# Fitting a nanobody to a greasy, charged site

The site on this DUF3828 domain-containing protein from Flavobacteriaceae poses a mixed chemical problem. Greasy side chains on its helices sit beside strands and loops carrying both positive and negative charges. A binder has to cover the oily surface without stripping water from polar groups and leaving them unpartnered.

Target sequence: MKRTLYFSLLMISLLVTYTSVAQEDFRNTELVNTVFNALKSQSEKEFLKILPTRNEVEYLIPMVKNAQTNENIPSVDTIISNFEIKAIENFKNISKRGNSFGVLWKDIILEKVSYKSNPDHNVPIERGSITMECSSNDKKFLIVLKKSYKIQDTWRVMDPIKFTLL

Starting nanobody: EVQLVESGGGLVQPGGSLRLSCAASGFTFSGSTMSWVRQAPGKGLEWVADILPKNGRQYYVDSVKGRFTISRDNAKKSLYLQMNSLRAEDTAVYYCARKKPLFDYSDEDDHRGQGTLVTVSS

Structure prediction before any mutation:
Amino acid sequence: MKRTLYFSLLMISLLVTYTSVAQEDFRNTELVNTVFNALKSQSEKEFLKILPTRNEVEYLIPMVKNAQTNENIPSVDTIISNFEIKAIENFKNISKRGNSFGVLWKDIILEKVSYKSNPDHNVPIERGSITMECSSNDKKFLIVLKKSYKIQDTWRVMDPIKFTLL
Amino acid sequence: EVQLVESGGGLVQPGGSLRLSCAASGFTFSGSTMSWVRQAPGKGLEWVADILPKNGRQYYVDSVKGRFTISRDNAKKSLYLQMNSLRAEDTAVYYCARKKPLFDYSDEDDHRGQGTLVTVSS
């Protein structure tokens, strides 16, 4: 009887410990690191990794169909192609704006990352805004991932990211 | 292109009722998730309710549950908010909104109309 009680308490303590450690650290997420590294290296190819994969788009489609009655959802290939085209345009515009303000991309520093939950009540997918405070050449600026979605435990961007001076 | 025109606001006593309407044009209304949001004087926007197009499922902020009812008429391209048991804290400008589609990779935000003022005063 007492040995069974001690074993059960030990298992409960271990479970509590695991849940406490599972709290997300947005500074060290793959998404934030990918965005930062893509900007630092000026790599469009690296930047495109922030977009949902084919499998993730396929995962989302039934959720959209359940929420809407007469939506004409484009093919998966069309969705992916349009996302890539617009993300490349977004990246080029950020690069150009940063250059115009004296940002030296190779020397950027990630100072702070913050997160604000902004759930989409229509989709059972966590959503939020991730703000990266960066600096370069004594210029401070923000990279804002306004509507980031947690798709099957991976954070993805589904709209353009924003460059803002501080 | 997208137009949302709210109406039906006014002055009402606490415990009273009011029905807001929103006329929509310039998009496929029957396929869009529609929302009501409000802005109290000197405060930020607060989401009030959503209604999904396919199954008509409704979602409400806790402060209005049981008092407000969102509804839609796809044939009239109209959105409604029935507000019952109104309180002073419901005083706000109420906006009709169309939610941006999930697969629309653009920097457009949700579209809102001009709003209609609801004042709850004793």

All structures and binding outcomes here are computed predictions, not laboratory measurements. Residues are numbered sequentially along each chain. Each candidate makes one or more replacements in the running best, initially the starting nanobody, whose binding loops are CDR1, CDR2 and CDR3.

## The flank of CDR3 and the edge of CDR1

The binder's Asp107, in CDR3, rests against target Pro160. Does the Asp107Lys variant hold on to the target more tightly?

Result: Seemingly not; its predicted grip stays similar, and Asp107 is retained. Lysine only grazes target Pro160. Tolerance of a reversed charge suggests that this position contributes little in the starting design.

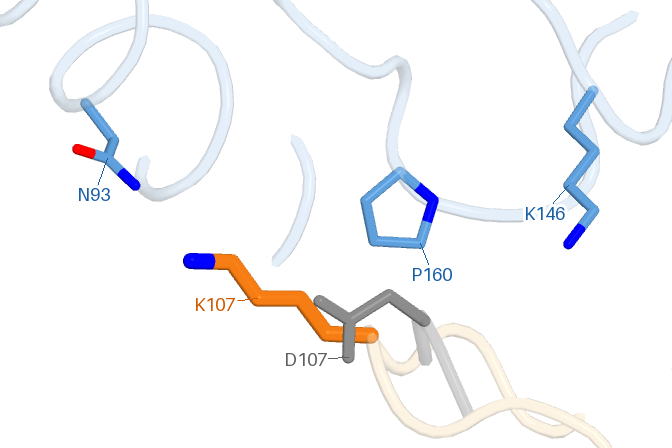
Asp107Lys, with the old side chain in gray, the new one in orange, and target Asn93, Lys146 and Pro160 in blue. These views use one predicted model apiece and draw its polar contacts as dashes; some don't hold up in repeat predictions, and the text doesn't count them.

Ser30, in the binder's CDR1, has no lasting contact with the target. True or false: the Ser30Asn variant would outperform the running best in binding.

Result: False, the two are predicted to tie, so Ser30 stays. Asparagine brushes target Thr69 and Asn70, and binder Pro101 settles against target Glu71, apparently too little to matter.

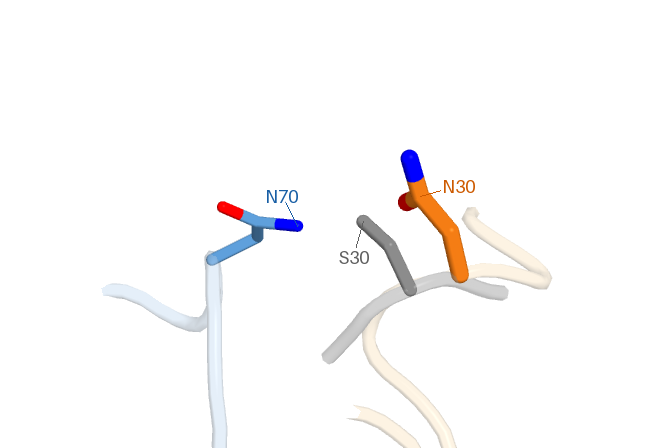
Ser30Asn beside target Asn70.

## CDR3 and the target's charged patch

In CDR3, Lys100 forms a salt bridge with target Asp159 but sits near the like charge of target Lys147. Binder Ser106 skims target Asp159 and Pro160. Is Lys100Pro/Ser106Thr likely to make the binder stickier?

Result: Yes, it is predicted to be stickier, and becomes the running best. Both new residues touch the target only lightly, while CDR2 gains packing against target Gln68, Thr69 and Asn70. Relieving charge repulsion or reshaping the loop may outweigh the lost salt bridge, but neither replacement can take the credit alone.

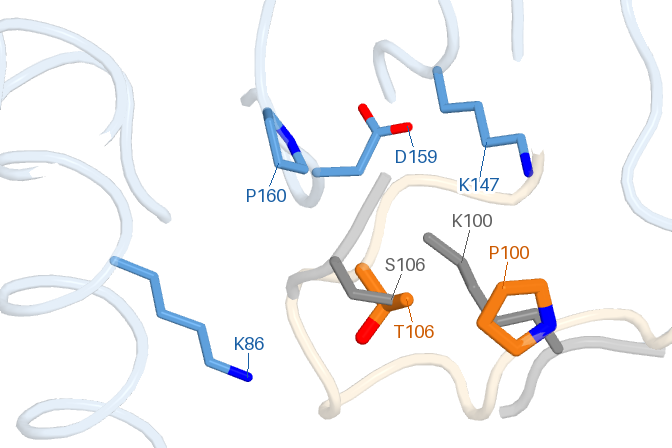
Lys100Pro/Ser106Thr with target Lys86, Lys147, Asp159 and Pro160.

Further along CDR3, Glu108 lies against target Lys147 and forms a salt bridge with it. What does Glu108Asp do to the strength of the complex?

Result: It strengthens the modelled complex and is carried forward. Aspartate bridges to both Arg127 and Lys147 of the target, and binder Leu102 and Phe103 gain packing on target Leu60 and Phe83, respectively. Some CDR2 packing goes, as does a salt bridge from binder Asp109. Shortening the side chain by one carbon probably places its charge better between the basic partners.

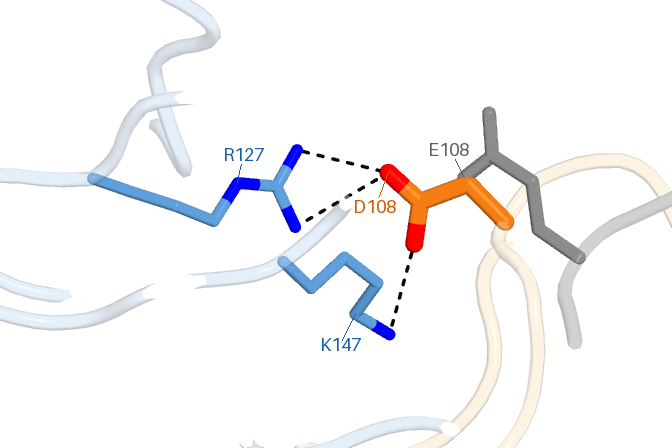
Glu108Asp with target Arg127 and Lys147.

## The margins of CDR2 and CDR3

Gly56, in the binder's CDR2, makes no consistent target contact. Does the Gly56Asp variant hold on more tightly?

Result: Seemingly not; its predicted grip loosens, and glycine stays. Aspartate finds no partner either, so contacts do not explain the loss. The loop may need a backbone shape that glycine adopts more easily.

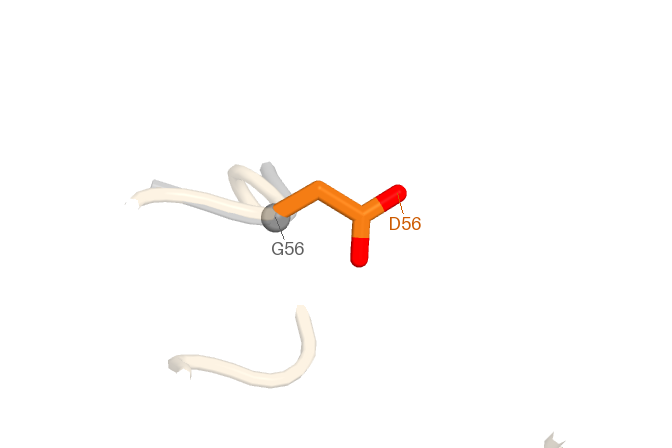
Gly56Asp, with no target residue close enough to be drawn.

Pro101, in CDR3, lightly touches target Gln68 and Glu71. True or false: the Pro101Arg variant would bind better than the running best.

Result: False, it is predicted to underperform by a wide margin and is dropped. Arginine merely grazes target Glu71 and Asn72, forming no salt bridge. Binder Phe103 loses its packing on target Phe83, and binder Asp108 its packing on target Lys147, suggesting that bulk here displaces the loop.

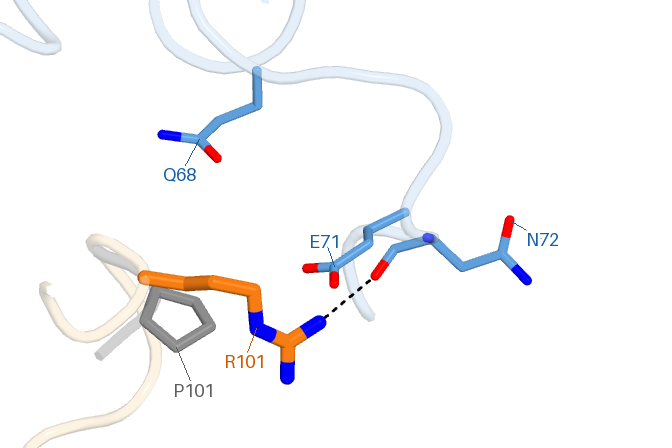
Pro101Arg near target Gln68, Glu71 and Asn72.

## The acidic residues of CDR3

Binder Asp108 pairs with target Arg127 and Lys147. Is Asp108Tyr likely to make the binder stickier?

Result: No, it is expected to be far less sticky, and aspartate stays. Tyrosine gives up the salt bridges for a glancing contact with target Lys147. A large neutral ring seems a poor substitute for a compact negative charge.

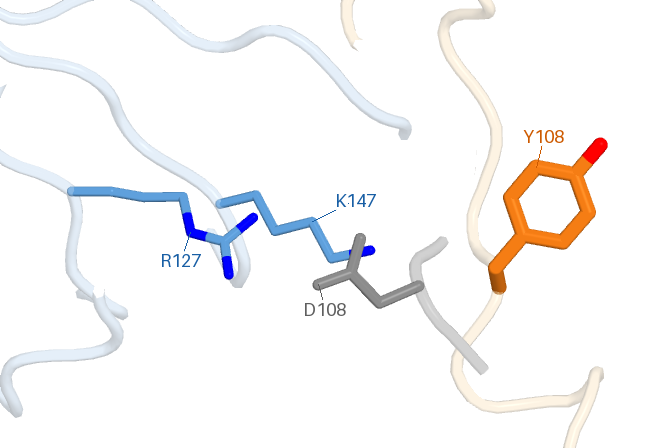
Asp108Tyr with target Arg127 and Lys147.

Binder Thr106 makes a backbone hydrogen bond to target Lys147, which is also a partner of binder Asp108. What does Thr106Ser/Asp108Glu, restoring both starting residues, do to the strength of the complex?

Result: It weakens the predicted complex and is set aside. Serine lacks the hydrogen bond, and glutamate pairs with target Lys146 instead of Arg127 and Lys147. This agrees with the earlier preference for aspartate, though serine's share is unknown.

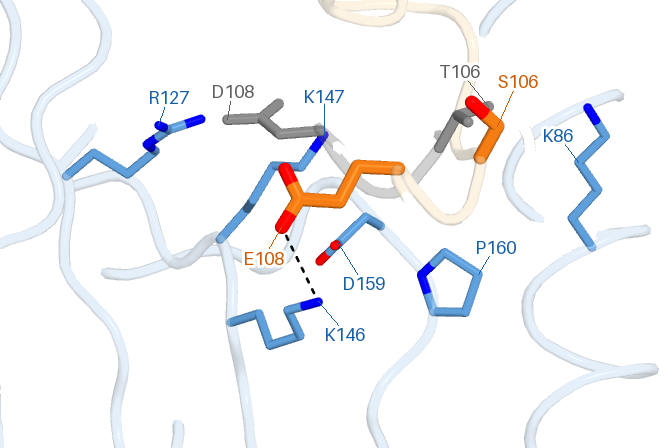
Thr106Ser/Asp108Glu with target Lys86, Arg127, Lys146, Lys147, Asp159 and Pro160.

Binder Asp104 forms a backbone hydrogen bond to target Lys86. Does the Asp104Ile variant hold the target more tightly?

Result: Seemingly not; its computed grip loosens, so Asp104 remains. Isoleucine only skims target Phe83 and Met158. The hydrogen bond disappears, and binder Leu102, Phe103 and Thr106 also lose contacts. A branched, greasy residue may distort the loop that positions these neighbors.

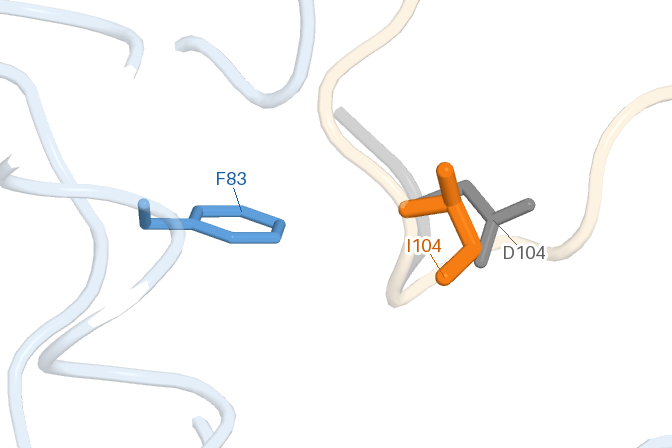
Asp104Ile beside target Phe83.

## Across the central binding face

Binder Pro100 grazes target Lys147, while binder Tyr105 nestles among target Leu51, Phe83, Lys86, Ala87, Met158, Asp159 and Pro160. True or false: the Pro100Glu/Tyr105Met variant would outperform the running best.

Result: False, it is predicted to bind far worse and is discarded. The candidate cannot be placed reliably on the target, leaving no contacts to interpret. Losing the aromatic ring, the proline's constraint, or both could be responsible.

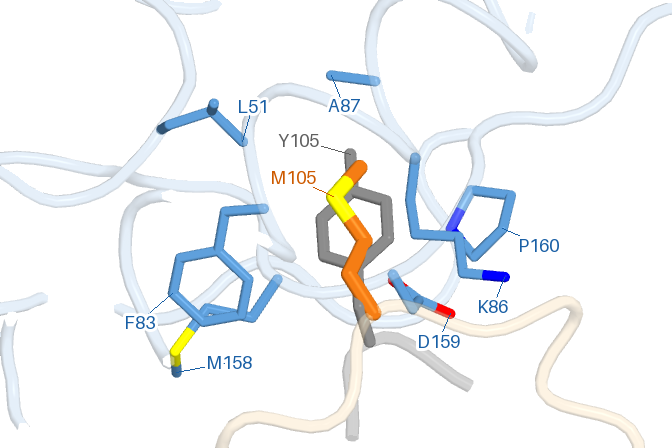
Tyr105Met among target Leu51, Phe83, Lys86, Ala87, Met158, Asp159 and Pro160.

Tyr59, in CDR2, leans on target His121. Binder Asp107 now forms salt bridges with target Lys146 and Lys162, despite the nearby target Asp159. Is Tyr59Leu/Asp107Tyr likely to make the binder stickier?

Result: No, it is predicted to be much less sticky, and neither replacement is kept. Leucine still meets target His121, but binder Asp50 and Thr33 lose hydrogen bonds to target His121 and Asn122. The new tyrosine trades the salt bridges for packing on target Pro160. Either replacement could hurt; the earlier tolerance of Asp107Lys came before those bridges had formed.

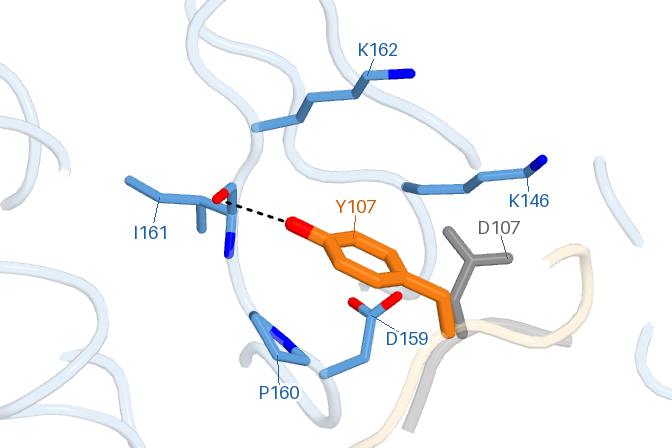
Asp107Tyr with target Lys146, Asp159, Pro160, Ile161 and Lys162.

Binder Pro101 still makes only glancing contact with target Gln68 and Glu71. What does Pro101Gly do to the strength of the complex?

Result: It strengthens the computed complex, giving a new running best. Glycine itself hardly touches target Glu71. Elsewhere, binder Gly31 gains a backbone-to-backbone hydrogen bond with target Asn70, and binder Leu52 and Pro53 settle on target Gln68, although binder Thr33 loses its bond to target Asn122. Together with the arginine result, this suggests that a small, flexible residue lets the neighboring loops seat better.

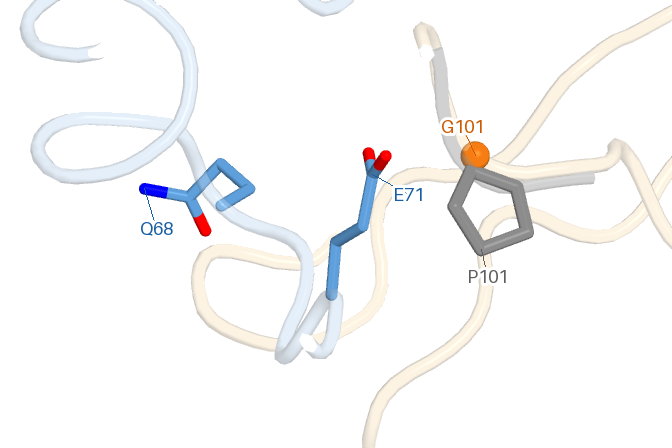
Pro101Gly near target Gln68 and Glu71.

Binder Tyr105 occupies the pocket running from target Leu51 and Phe83 to Pro160. Does the Tyr105Leu variant hold on more tightly?

Result: Seemingly not; its predicted grip loosens sharply, and tyrosine stays. Leucine reaches target Phe83, Lys86 and Asp159 but no longer packs against Leu51, Ala87, Met158 or Pro160. Its neighbors on both sides lose backbone hydrogen bonds. Greasiness alone seems insufficient without the ring's length and flat surface.

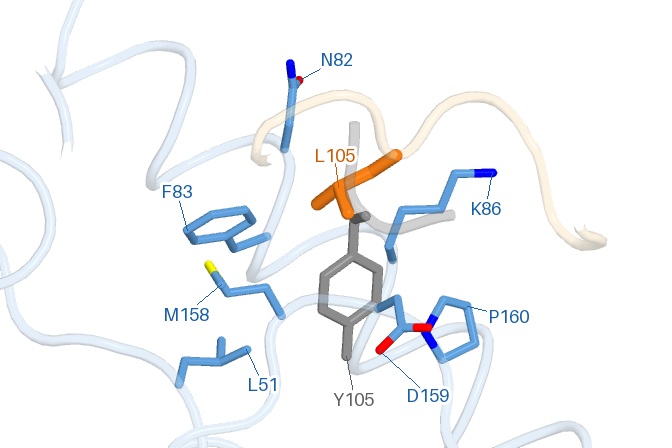
Tyr105Leu among target Leu51, Phe83, Lys86, Met158, Asp159 and Pro160.

## CDR2 and the target's polar loop

Pro53, in CDR2, rests on target Gln68 and Thr69, and binder Pro100 brushes target Lys147. True or false: the Pro53Ala/Pro100Gly variant would bind better than the running best.

Result: False, it is expected to fall far short, so both prolines stay. Neither new residue keeps a stable target contact. Binder Lys54 shifts toward target Asn66 and Ala67, while other contacts with target Gln68 and Asn70 disappear. Either proline may help hold its loop in shape, but their effects cannot be separated here.

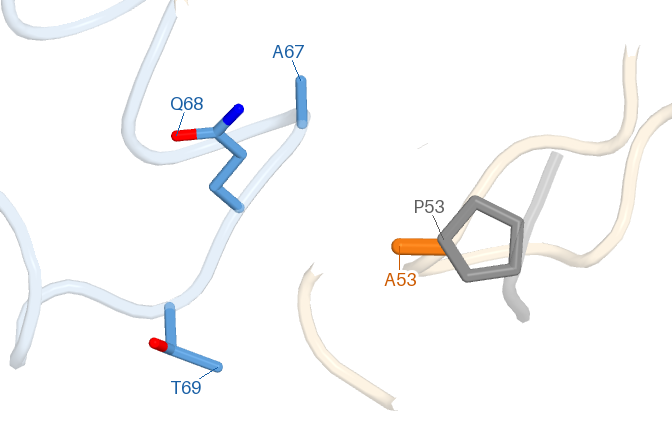
Pro53Ala with target Ala67, Gln68 and Thr69.

Arg57, also in CDR2, has no regular partner on the target. Is Arg57Gln likely to make the binder stickier?

Result: No, predicted binding is about unchanged, and Arg57 is retained. Glutamine is likewise unengaged. Binder Lys54 and Asn55 gain hydrogen bonds to target Gln68 while Lys54 lets go of target Asn70, plausibly an even trade.

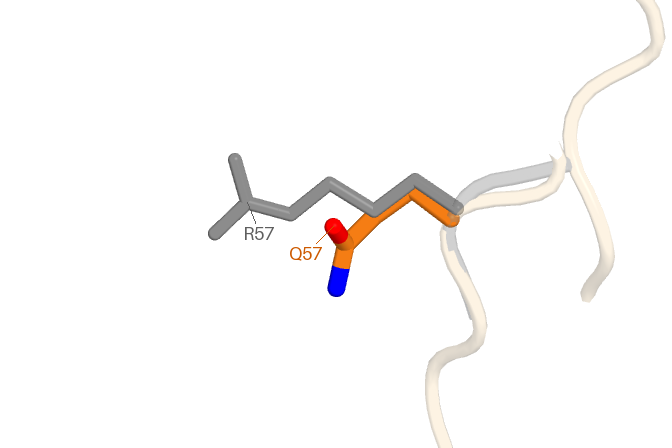
Arg57Gln, with no target residue near enough to be shown.

## CDR3 and the target's helices

Binder Phe103 sits among target Leu60, Ile61, Val64, Ile73, Ile79, Phe83 and Met158. Its neighbor Asp104 bonds through its backbone to target Lys86 and lies near the like charge of target Glu71. What does Phe103Met/Asp104Lys do to the strength of the complex?

Result: It greatly weakens the modelled complex and is not kept. Lysine preserves the backbone bond and removes the charge clash, but methionine loses target Val64, Ile73, Phe83 and Met158. An underfilled pocket is a likely cause, though lysine may also contribute.

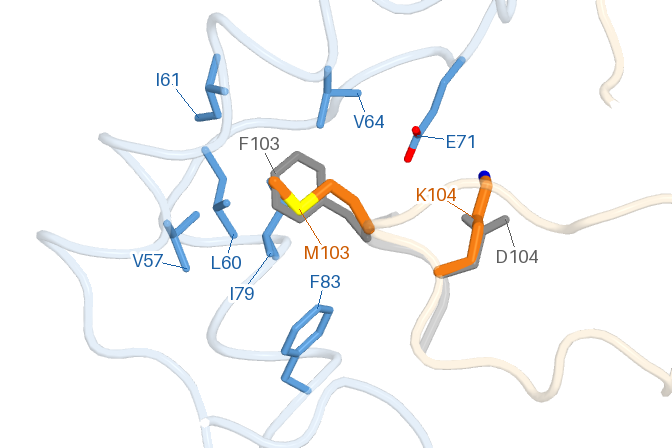
Phe103Met/Asp104Lys with target Val57, Leu60, Ile61, Val64, Glu71, Ile79 and Phe83.

Binder Thr106 engages target Lys147 through a backbone hydrogen bond. Does the Thr106Met variant hold on more tightly?

Result: Seemingly not; its predicted grip loosens, and threonine stays. Methionine keeps that bond. Binder Lys54 loses its backbone bond to target Gln68, while binder Thr33 regains target Asn122, so the contacts offer no clear explanation.

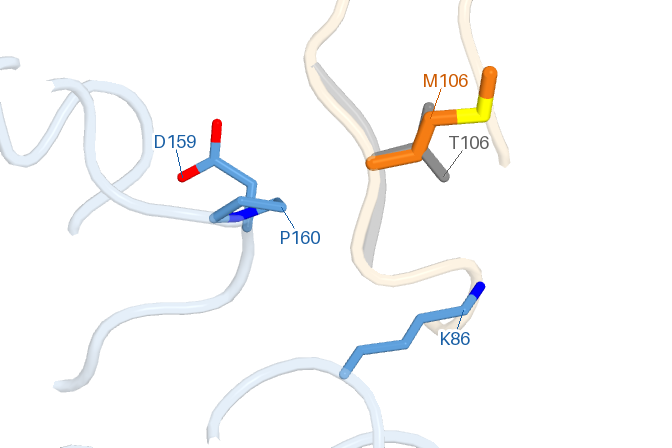
Thr106Met near target Lys86, Asp159 and Pro160.

## The whole interface

The best design overall carries Lys100Pro/Pro101Gly/Ser106Thr/Glu108Asp. It is predicted to bind far better than the starting nanobody, and its interface is modelled with confidence.

Final sequence: EVQLVESGGGLVQPGGSLRLSCAASGFTFSGSTMSWVRQAPGKGLEWVADILPKNGRQYYVDSVKGRFTISRDNAKKSLYLQMNSLRAEDTAVYYCARKPGLFDYTDDDDHRGQGTLVTVSS

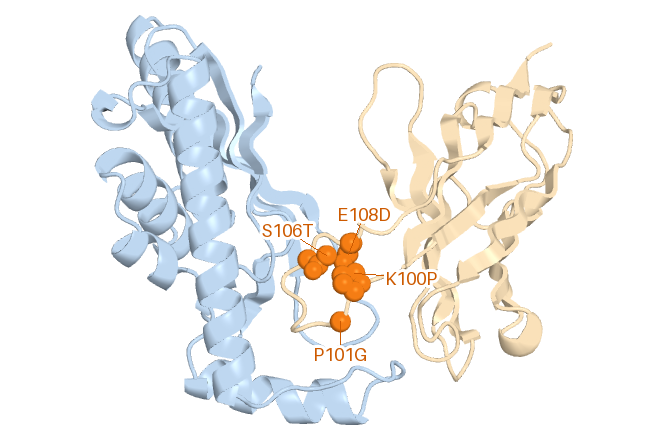
The final complex, with the target in pale blue, the binder in pale orange, and side chains that differ from the start as orange spheres.

What does this target want from a binder? The predictions favor aromatic anchors in CDR3: Phe103 among the target's greasy helical residues, supported by Leu102, and Tyr105 in the pocket around target Phe83 and Pro160. Beside them, they favor short acidic side chains, most clearly Asp108 facing target Arg127 and Lys147, and probably Asp107 facing target Lys146 and Lys162.

Loop shape appears to matter too. The favored binder has glycine at 56 and 101, Asp104 and Thr106, and prolines at 53 and 100, although the evidence for the prolines comes only from paired replacements. The replacements tried at binder positions 30 and 57 make little difference. The predictions argue against bulk at 101 or 106, a longer or neutral side chain at 108, and trading either aromatic anchor for a smaller greasy residue.